The target is a bacterial DUF4258 domain-containing protein.

Target sequence: MTGGDALDEFAFSRHAREEIQRRNIAESEVVAVLRQPEQVVPGHGGLQVYQSRIPVQGKQFLLRLVVNDAVDPAVVVTVYRTSKIDKYWRSE

Starting antibody Fv, numbered sequentially along each chain: VH: QVQLVQSGAEVRKPGASVKVSCKASGDISTSLFLSWVRQAPGQGLEWMGSIVLVFGLTAYAQKFQGRVTITADESTSTAYMELSSLRSEDTAIYYCARESFRRKRFGSWGKGTLVTVSS VL: DIQMTQSPSTLSASIGDRVTITCRASEGIGNYLAWYQQKPGKAPKLLIYKTSNLASGAPSRFSGSGSGTDFTLTISSLQPDDFATYYCQQDYNLASTFGGGTKLEIK

Modelled complex:
Amino acid sequence: MTGGDALDEFAFSRHAREEIQRRNIAESEVVAVLRQPEQVVPGHGGLQVYQSRIPVQGKQFLLRLVVNDAVDPAVVVTVYRTSKIDKYWRSE
Amino acid sequence: QVQLVQSGAEVRKPGASVKVSCKASGDISTSLFLSWVRQAPGQGLEWMGSIVLVFGLTAYAQKFQGRVTITADESTSTAYMELSSLRSEDTAIYYCARESFRRKRFGSWGKGTLVTVSS
Amino acid sequence: DIQMTQSPSTLSASIGDRVTITCRASEGIGNYLAWYQQKPGKAPKLLIYKTSNLASGAPSRFSGSGSGTDFTLTISSLQPDDFATYYCQQDYNLASTFGGGTKLEIK
């Protein structure tokens, strides 16, 4: 759970920026998920994952942003997309 | 503690262009959304467009599409707004504002830049 | 772009009055609505965000409510410092449009 005005800020790690380019992920979709994630779920090591379903060439993927929100500003640690939506999607 | 410092007032003739700058100070370079909002005399606030500095990613209001260009220099944490084909109704104060990612609000505003368009 | 319709455009009121200003969105915006106060010659100041959260430094007499398309700003007991123009703003998408404003004047 995130809260407070001090935690509204995000930074992107060098690794996350490199992964966006390397994986050919649209920057506009990264921004959209960060602003308005469909879900925020727990990740490994106490990290949070901001995730949304996105269409890529007619196929649905899950865009996942791994966020460390235990620091200020919060840091997007890495970004990836996966076709294995059911593996990560929180049903309720 | 983000402070937004805008360039000084401008006077232009109809048909010209104007470019206004907004420098953000503090610890901001990778997460900063900057937006441009104008206010003509006696009128309301009008969103013009926004930029995500780290990506150079822009969005523009339909009204200004084709006349407004927003750019940024990440190394100096400075955004620019250029408005072309100026008309007298473009006379306004032009504000830059910082947008919060998760709260989706403008918490920090520049002091504004007066642009006067007159013959 | 989402159209924000704000009413009234001008409101006259006395110190101590309860004041209500409304804002209506052309489509659903969830709770992504902010209120700003602006005094002449000054940049707008954030008053309320996400419909009902009071911004740091804003007086507790200000409150916001609503959801979807219909929102209100309420001042429970008007003070001299509250005579200003108030704007709503949707922040649901990147095209963060504003209402037309409500000028609050002393009666």
């Amino acid at each position: 759970m995130t809260g407070g005005d001090a935690l509204d800020e995000f930074a992107f790690s060098r690794h996350a920026r490199e992964e966006i380019q390397r994986r050919n992920i649209a920057e506009s979709e990264v921004v959209a998920v960060l602003r308005q994630p469909e879900q925020v779920v727990p990740g490994h090591g106490g990290l949070q994952v901001y995730q949304s379903r996105i269409p890529v060439q007619g196929k649905q993927f899950l865009l996942r942003l791994v966020v460390n929100d235990a620091v200020d500003p919060a840091v997007v640690v890495t970004v990836y997309r996966t076709s294995k939506i059911d593996k990560y999607w929180r049903s309720e | 503690q983000v402070q937004l410092v805008q360039s000084g007032a401008e006077v232009r003739k109809p048909g010209a262009s104007v470019k206004v700058s907004c420098k953000a100070s503090g610890d901001i370079s990778t997460s900063l959304f900057l937006s441009w909002v104008r206010q003509a005399p006696g009128q309301g606030l009008e969103w013009m467009g926004s930029i995500v500095l780290v990506f150079g990613l822009t969005a523009y209001a339909q009204k200004f599409q084709g006349r407004v260009t927003i750019t940024a220099d990440e190394s100096t944490s400075t955004a620019y707004m250029e408005l072309s084909s100026l008309r007298s109704e473009d006379t306004a104060i032009y504000y830059c504002a910082r947008e919060s990612f998760r709260r989706k609000r403008f918490g920090s505003w520049g002091k504004g830049t007066l642009v006067t368009v007159s013959s | 772009d989402i159209q924000m319709t704000q009413s009234p455009s001008t409101l006259s009121a006395s110190i101590g009055d309860r004041v209500t200003i409304t804002c209506r969105a052309s489509e659903g915006i969830g709770n992504y609505l902010a209120w700003y106060q602006q005094k002449p010659g000054k940049a707008p100041k954030l008053l309320i965000y996400k419909t009902s959260n009071l911004a740091s430094g804003a007086p507790s007499r200000f409150s916001g409510s609503g959801s979807g398309t219909d929102f209100t700003l309420t001042i429970s007991s008007l003070q001299p410092d509250d005579f200003a123009t108030y704007y709503c703003q949707q922040d649901y998408n990147l095209a963060s449009t504003f209402g037309g404003g409500t000028k609050l004047e002393i009666k």

All structures and binding effects described here are computed predictions, not experimental measurements.

## Step 1: Heavy-chain 52

With aspartate in place of heavy-chain Val52, the predicted effect is strongly negative against the starting design, our first reference. Val52, in CDR-H2, rests against Val31 on a target helix, and the variant cannot be placed reliably on the target. A charge is probably costly against this nonpolar surface, which offers nothing to replace the water around a carboxylate.

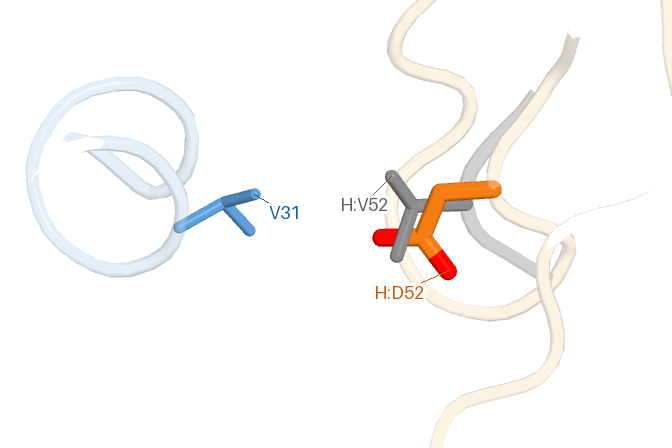
Aspartate in place of heavy-chain Val52 beside target Val31, with the old side chain gray, the new one orange and target residues blue. Each close-up shows one of several predicted models, with close polar atoms joined by dashes; the text goes by what most predictions agree on, which may be fewer bonds.

## Step 2: Heavy-chain 102 and light-chain 92

Tryptophan in place of heavy-chain Arg102, with threonine in place of light-chain Tyr92, leaves predicted binding about the same. Arg102, in CDR-H3, lies against target Phe10 and hydrogen-bonds to target Tyr50 and the Leu7 backbone. Tryptophan instead packs against target Leu34 and bonds to its backbone, perhaps a fair exchange. Light-chain Tyr92 only grazes target Gln36, and threonine makes no lasting contact. Neither edit is kept.

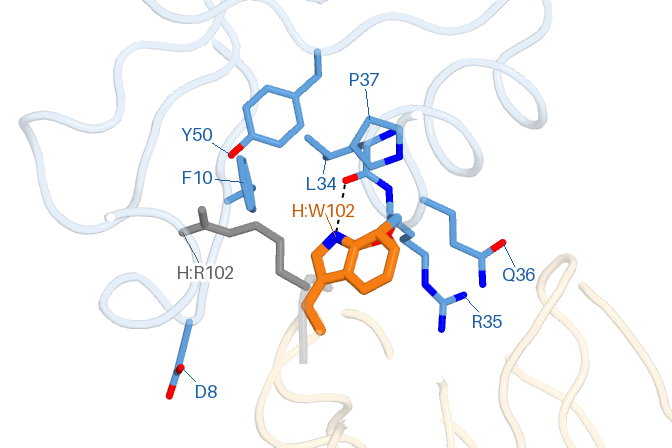
Tryptophan in place of heavy-chain Arg102, with target residues including Phe10, Leu34 and Tyr50.

## Step 3: Heavy-chain 55 and 105

Lysine in place of both heavy-chain Phe55 and Arg105 makes the modelled interface deteriorate sharply. In the reference, the Phe55 ring in CDR-H2 sits among target Phe12, Ile20, Glu27 and Val31, while Arg105 in CDR-H3 forms salt bridges with target Asp5 and Asp8. The variant's position is uncertain. Putting a charge into the largely hydrophobic site seems the likelier cause, since position 105 stays positive, but the edits are not tested separately.

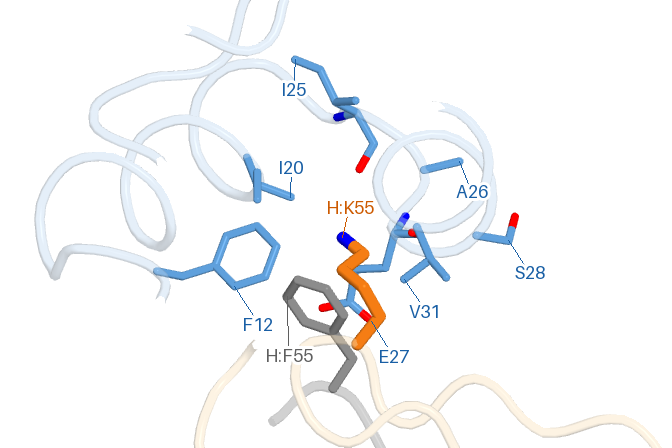
Lysine in place of heavy-chain Phe55, overlaid on the reference pose near target Phe12, Ile20, Glu27 and Val31.

## Step 4: Heavy-chain 57

The variant with tyrosine in place of heavy-chain Leu57 is predicted to bind much worse. Leu57, in CDR-H2, covers target Ser28 and Val31, and without it the model finds no dependable binding arrangement. A long, rigid ring may fit poorly where leucine lies close against the helix.

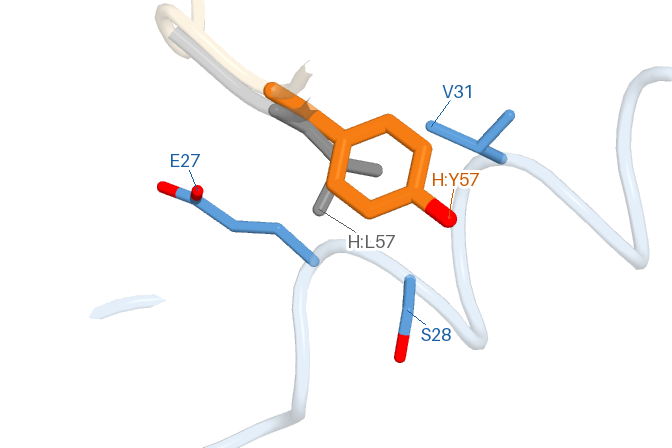
Tyrosine in place of heavy-chain Leu57, beside target Glu27, Ser28 and Val31.

## Step 5: Heavy-chain 57 and 100

For aspartate in place of heavy-chain Leu57 and isoleucine in place of heavy-chain Ser100, the predicted effect is strongly negative. No trustworthy complex emerges. Aspartate would remove leucine's nonpolar cover from target Val31 and bring a negative charge near target Glu27. Ser100, in CDR-H3, only brushes target Asp8, but a branched replacement could crowd the loop. Either edit may be responsible.

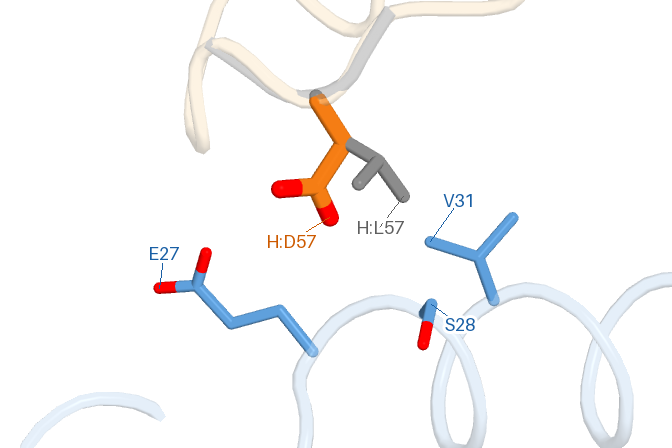
Aspartate in place of heavy-chain Leu57, overlaid on the reference pose near target Glu27, Ser28 and Val31.

## Step 6: Heavy-chain 98 and 102

With asparagine in place of heavy-chain Arg98 and isoleucine in place of heavy-chain Arg102, the design is predicted to bind far worse. Arg98, at the base of CDR-H3, forms a salt bridge with target Glu9, which neutral asparagine cannot reproduce. Isoleucine likewise lacks the side-chain donors that Arg102 offers target Leu7 and Tyr50. With the variant's placement in doubt, these losses are inferred from chemistry.

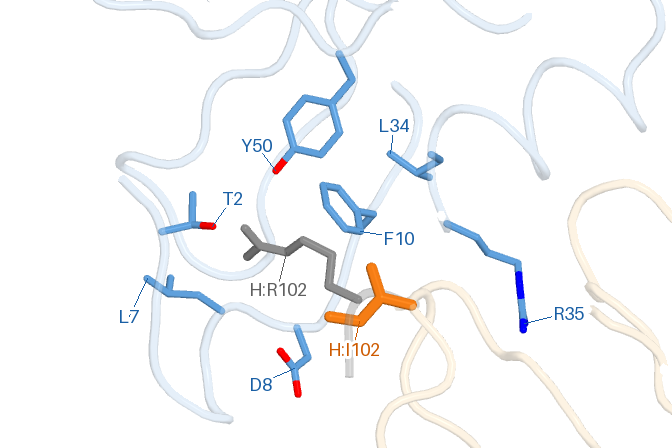
Isoleucine in place of heavy-chain Arg102, overlaid on the reference pose near target Leu7, Phe10 and Tyr50.

## Step 7: Heavy-chain 52 and 55

The modelled interface deteriorates greatly with isoleucine in place of heavy-chain Val52 and tyrosine in place of heavy-chain Phe55. Both original residues touch target Val31, and although the edits add only a carbon and a hydroxyl, the model cannot settle on a complex. The hydroxyl may lack room or a partner near target Phe12 and Ile20, though the isoleucine could also contribute.

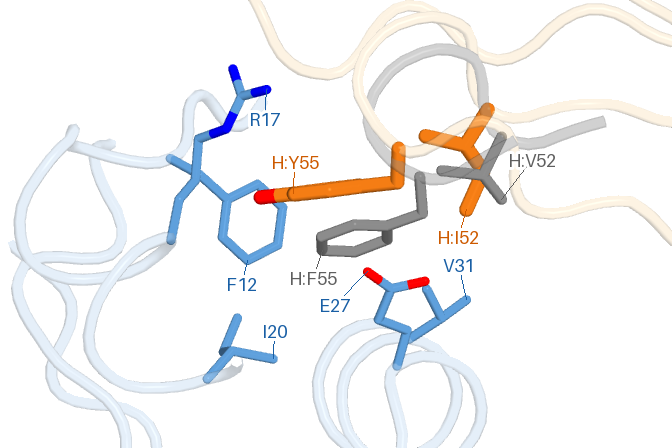
Tyrosine in place of heavy-chain Phe55 and isoleucine in place of heavy-chain Val52, overlaid on the reference pose near target Phe12, Ile20 and Val31.

## Step 8: Heavy-chain 30 and 102

Lysine in place of heavy-chain Thr30 and glycine in place of heavy-chain Arg102 have a large negative predicted effect. Thr30, in CDR-H1, makes only glancing contact with target Phe10 and Ala11. Glycine removes the whole side chain that lies against Phe10 and may loosen CDR-H3. The variant has no reliable placement, and the lysine's share is unknown.

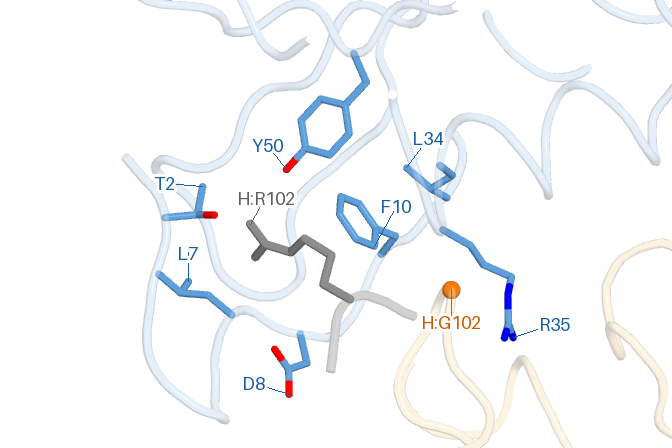
Glycine in place of heavy-chain Arg102, overlaid on the reference pose near target Leu7, Phe10 and Tyr50.

## Step 9: Heavy-chain 98 and 101

A design with glycine in place of heavy-chain Arg98 and glutamate in place of heavy-chain Phe101 is predicted to bind much worse. Its docking is uncertain. Glycine cannot keep the salt bridge to target Glu9, and glutamate replaces a ring that lies against target Phe10 and Leu34. Both edits make CDR-H3 more negative near target Asp8 and Glu9, which probably compounds the loss of packing.

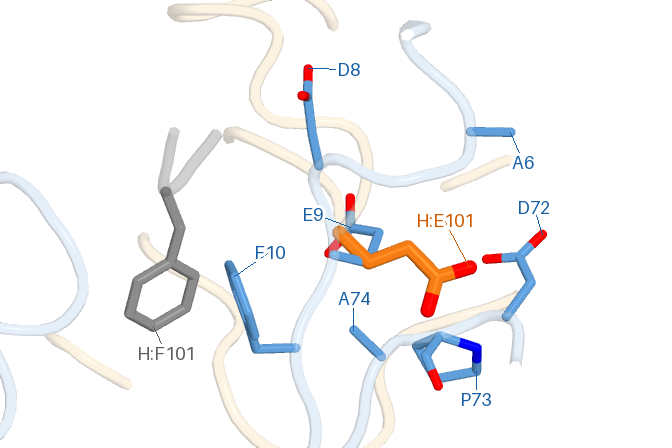
Glutamate in place of heavy-chain Phe101, overlaid on the reference pose near target Asp8, Glu9 and Phe10.

## Step 10: Heavy-chain 52

Phenylalanine in place of heavy-chain Val52 has an essentially neutral predicted effect. The ring keeps the contact with target Val31 and also reaches target Phe12. Heavy-chain Arg102 gains hydrogen bonds to the target backbone at Leu34 and Arg35, but heavy-chain Arg103 and Arg105 lose their salt bridges to target Asp8. Gains and losses may cancel, and the edit is not kept. That a larger nonpolar residue fits here casts more suspicion on the tyrosine in step 7.

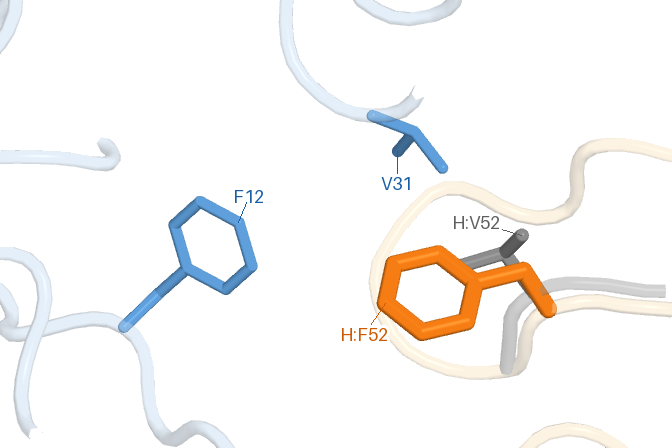
Phenylalanine in place of heavy-chain Val52, beside target Phe12 and Val31.

## Step 11: Heavy-chain 99 and 102

With histidine in place of heavy-chain Glu99 and isoleucine in place of heavy-chain Arg102, the modelled interface holds about level. Glu99, in CDR-H3, forms a salt bridge with target Arg35, which histidine scarcely reaches, although light-chain Asp91 gains a backbone hydrogen bond to that arginine. Isoleucine drops Arg102's hydrogen bonds but still packs against target Phe10. Its tolerance here suggests that the Arg98 edit mattered in step 6, alone or in combination. The starting design remains the reference.

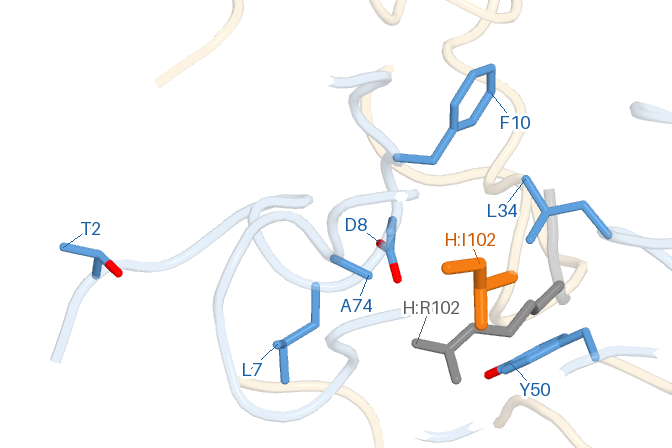
Isoleucine in place of heavy-chain Arg102, with target residues including Phe10, Leu34 and Tyr50.

## Step 12: Heavy-chain 103

For asparagine in place of heavy-chain Arg103, the predicted effect is positive. Arg103, in CDR-H3, packs against target Asp8 and forms a salt bridge with it. Asparagine keeps the packing and hydrogen-bonds to Asp8 through both its side chain and its backbone. Elsewhere, heavy-chain Ser29 meets target Pro73, and heavy-chain Arg105 loses its bridge to target Asp5. A short amide may hold Asp8 more precisely than a long, flexible arginine. This variant becomes the reference.

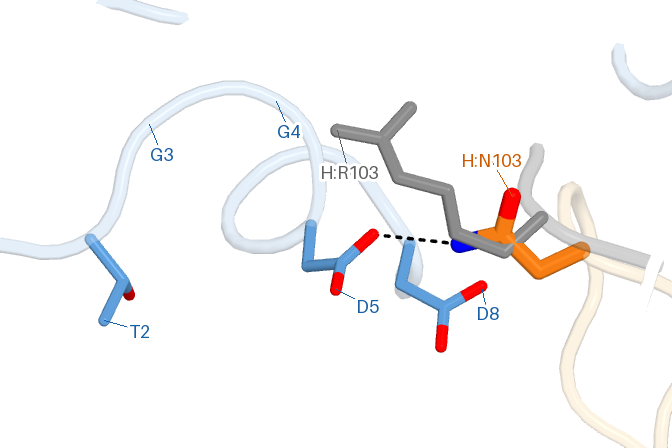
Asparagine in place of heavy-chain Arg103, near target Asp5 and Asp8.

## Step 13: Heavy-chain 30 and 104

The modelled interface improves with isoleucine in place of heavy-chain Thr30 and arginine in place of heavy-chain Lys104. Thr30 by now rests on target Glu9 and Pro73, and isoleucine keeps both contacts with more nonpolar surface. Like the lysine, Arg104 in CDR-H3 lies against target Arg35 despite their shared charge, but its guanidinium adds hydrogen bonds to the Arg35 backbone and to target Gln36.

Heavy-chain Phe55 also reaches target Val30, while heavy-chain Ser29 leaves target Pro73 and light-chain Tyr92 loses a bond to target Gln36. Either edit could supply the gain, and both pass into the new reference.

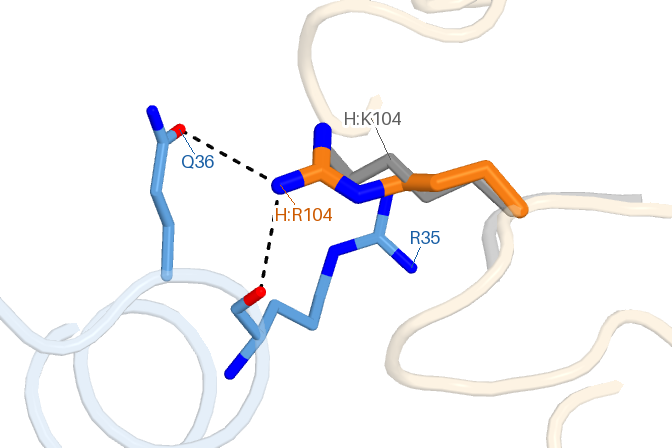
Arginine in place of heavy-chain Lys104, beside target Arg35 and Gln36.

## Step 14: Heavy-chain 33 and 34

With isoleucine in place of both heavy-chain Phe33 and heavy-chain Leu34, in CDR-H1, the design is predicted to bind better. Phe33 packs against target Arg35, whereas isoleucine hardly meets it, and light-chain Leu94 also loses contact with that arginine. Neither residue at heavy-chain 34 touches the target consistently. The direct contacts do not explain the gain, but heavy-chain Arg102 acquires a backbone-to-backbone hydrogen bond with target Asp8, so the pair may help CDR-H3 settle. Both edits join the reference.

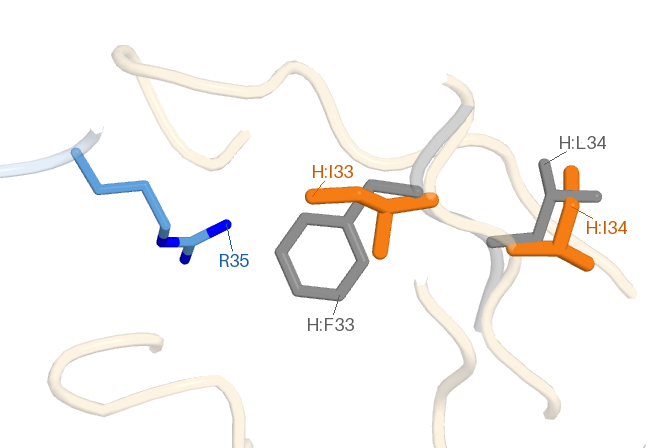
Isoleucine in place of heavy-chain Phe33 and Leu34, with target Arg35.

## Step 15: Heavy-chain 100

Arginine in place of heavy-chain Ser100 makes the modelled interface deteriorate sharply. The serine now hydrogen-bonds to target Asp8, and arginine forms salt bridges with both Asp8 and target Glu9. However, the backbones of heavy-chain Arg102 and Asn103 lose their hydrogen bonds to Asp8, with Arg102 regaining a bond to target Tyr50. The bulky side chain probably disturbs a close fit that matters more than the added charge pairs. Serine stays.

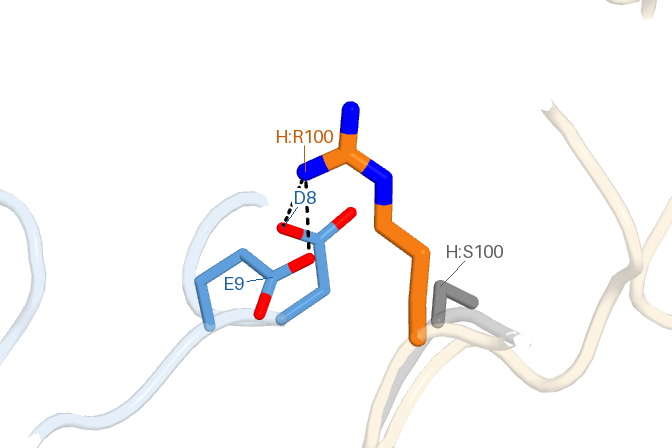
Arginine in place of heavy-chain Ser100, beside target Asp8 and Glu9.

## Step 16: Heavy-chain 102

For tryptophan in place of heavy-chain Arg102, this time alone, the predicted effect is strongly negative. In this reference, Arg102 bonds to target Asp8 through its backbone and lies against target Phe10, Leu34, Arg35 and Tyr50. Tryptophan packs broadly and bonds to the target's Leu34 backbone, but loses the Asp8 bonds and the Tyr50 contact. Light-chain Asp91 also loses its salt bridge to target Arg35. The same substitution may have been tolerated in step 2 because those backbone bonds to Asp8 had not yet formed.

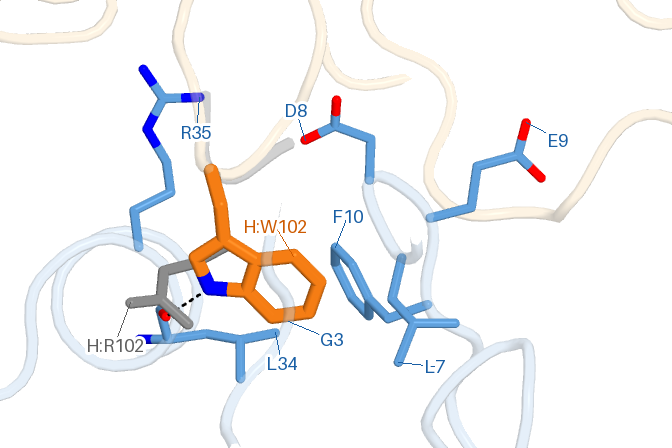
Tryptophan in place of heavy-chain Arg102, with target residues including Asp8, Phe10, Leu34 and Arg35.

## Step 17: Light-chain 96

Leucine in place of light-chain Ser96 leaves predicted binding roughly unchanged. Neither side chain at this CDR-L3 position makes lasting contact with the target. Indirectly, heavy-chain Phe101 gains contacts with target Glu9 and Phe12, while several contacts with target Arg35 and Gln36 disappear. These shifts appear to balance, and the edit is not kept.

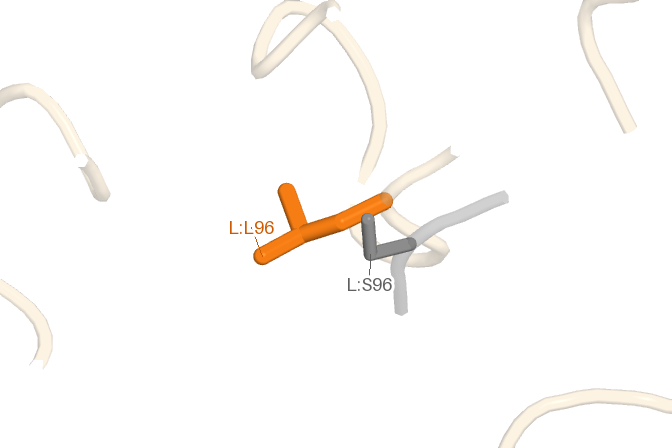
Leucine in place of light-chain Ser96, with no target residue close enough to be drawn.

## What the predictions favor

The best design comes from step 14 and carries heavy-chain Ile30, Ile33, Ile34, Asn103 and Arg104. It is predicted to bind far better than the starting design, with a confidently modelled interface.

Final sequence: VH: QVQLVQSGAEVRKPGASVKVSCKASGDISISLIISWVRQAPGQGLEWMGSIVLVFGLTAYAQKFQGRVTITADESTSTAYMELSSLRSEDTAIYYCARESFRNRRFGSWGKGTLVTVSS VL: DIQMTQSPSTLSASIGDRVTITCRASEGIGNYLAWYQQKPGKAPKLLIYKTSNLASGAPSRFSGSGSGTDFTLTISSLQPDDFATYYCQQDYNLASTFGGGTKLEIK

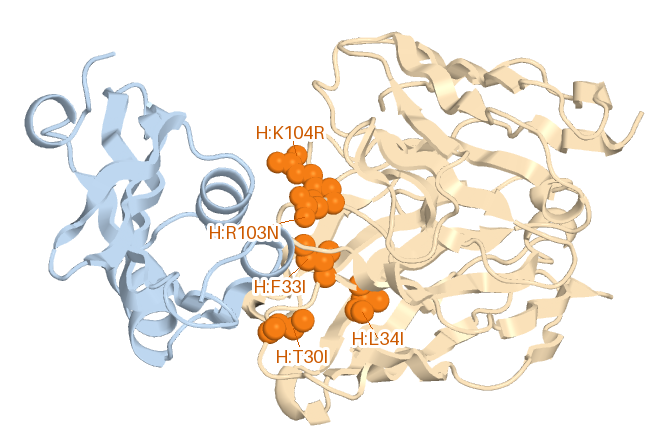
The whole final complex, with the target pale blue, the binder pale orange and side chains that differ from the start as orange spheres.

The predictions favor nonpolar cover for the target surface around Phe12, Ile20 and Val31: phenylalanine at heavy-chain 55, leucine at 57, and valine or phenylalanine at 52. Heavy-chain Phe101 extends that cover to target Phe10 and Leu34. Every variant placing a charge at one of these positions, or tyrosine at 55 or 57, fares much worse in the model, although several carry a second edit.

At target Asp8, the model prefers a close hydrogen-bond network, with small polar residues at heavy-chain 100 and 103 and arginine at 102 and 105. Around it, heavy-chain Arg98 pairs with target Glu9, heavy-chain Glu74 with target Arg17, and heavy-chain Glu99 and light-chain Asp91 with target Arg35. Heavy-chain Ser31 bonds backbone to backbone with target Phe10, and the favored design adds nonpolar packing from heavy-chain 30 and hydrogen bonds from 104. The predictions argue against giving up heavy-chain Arg98, and against bulky edits that gain salt bridges or packing at the expense of CDR-H3's backbone bonds to target Asp8.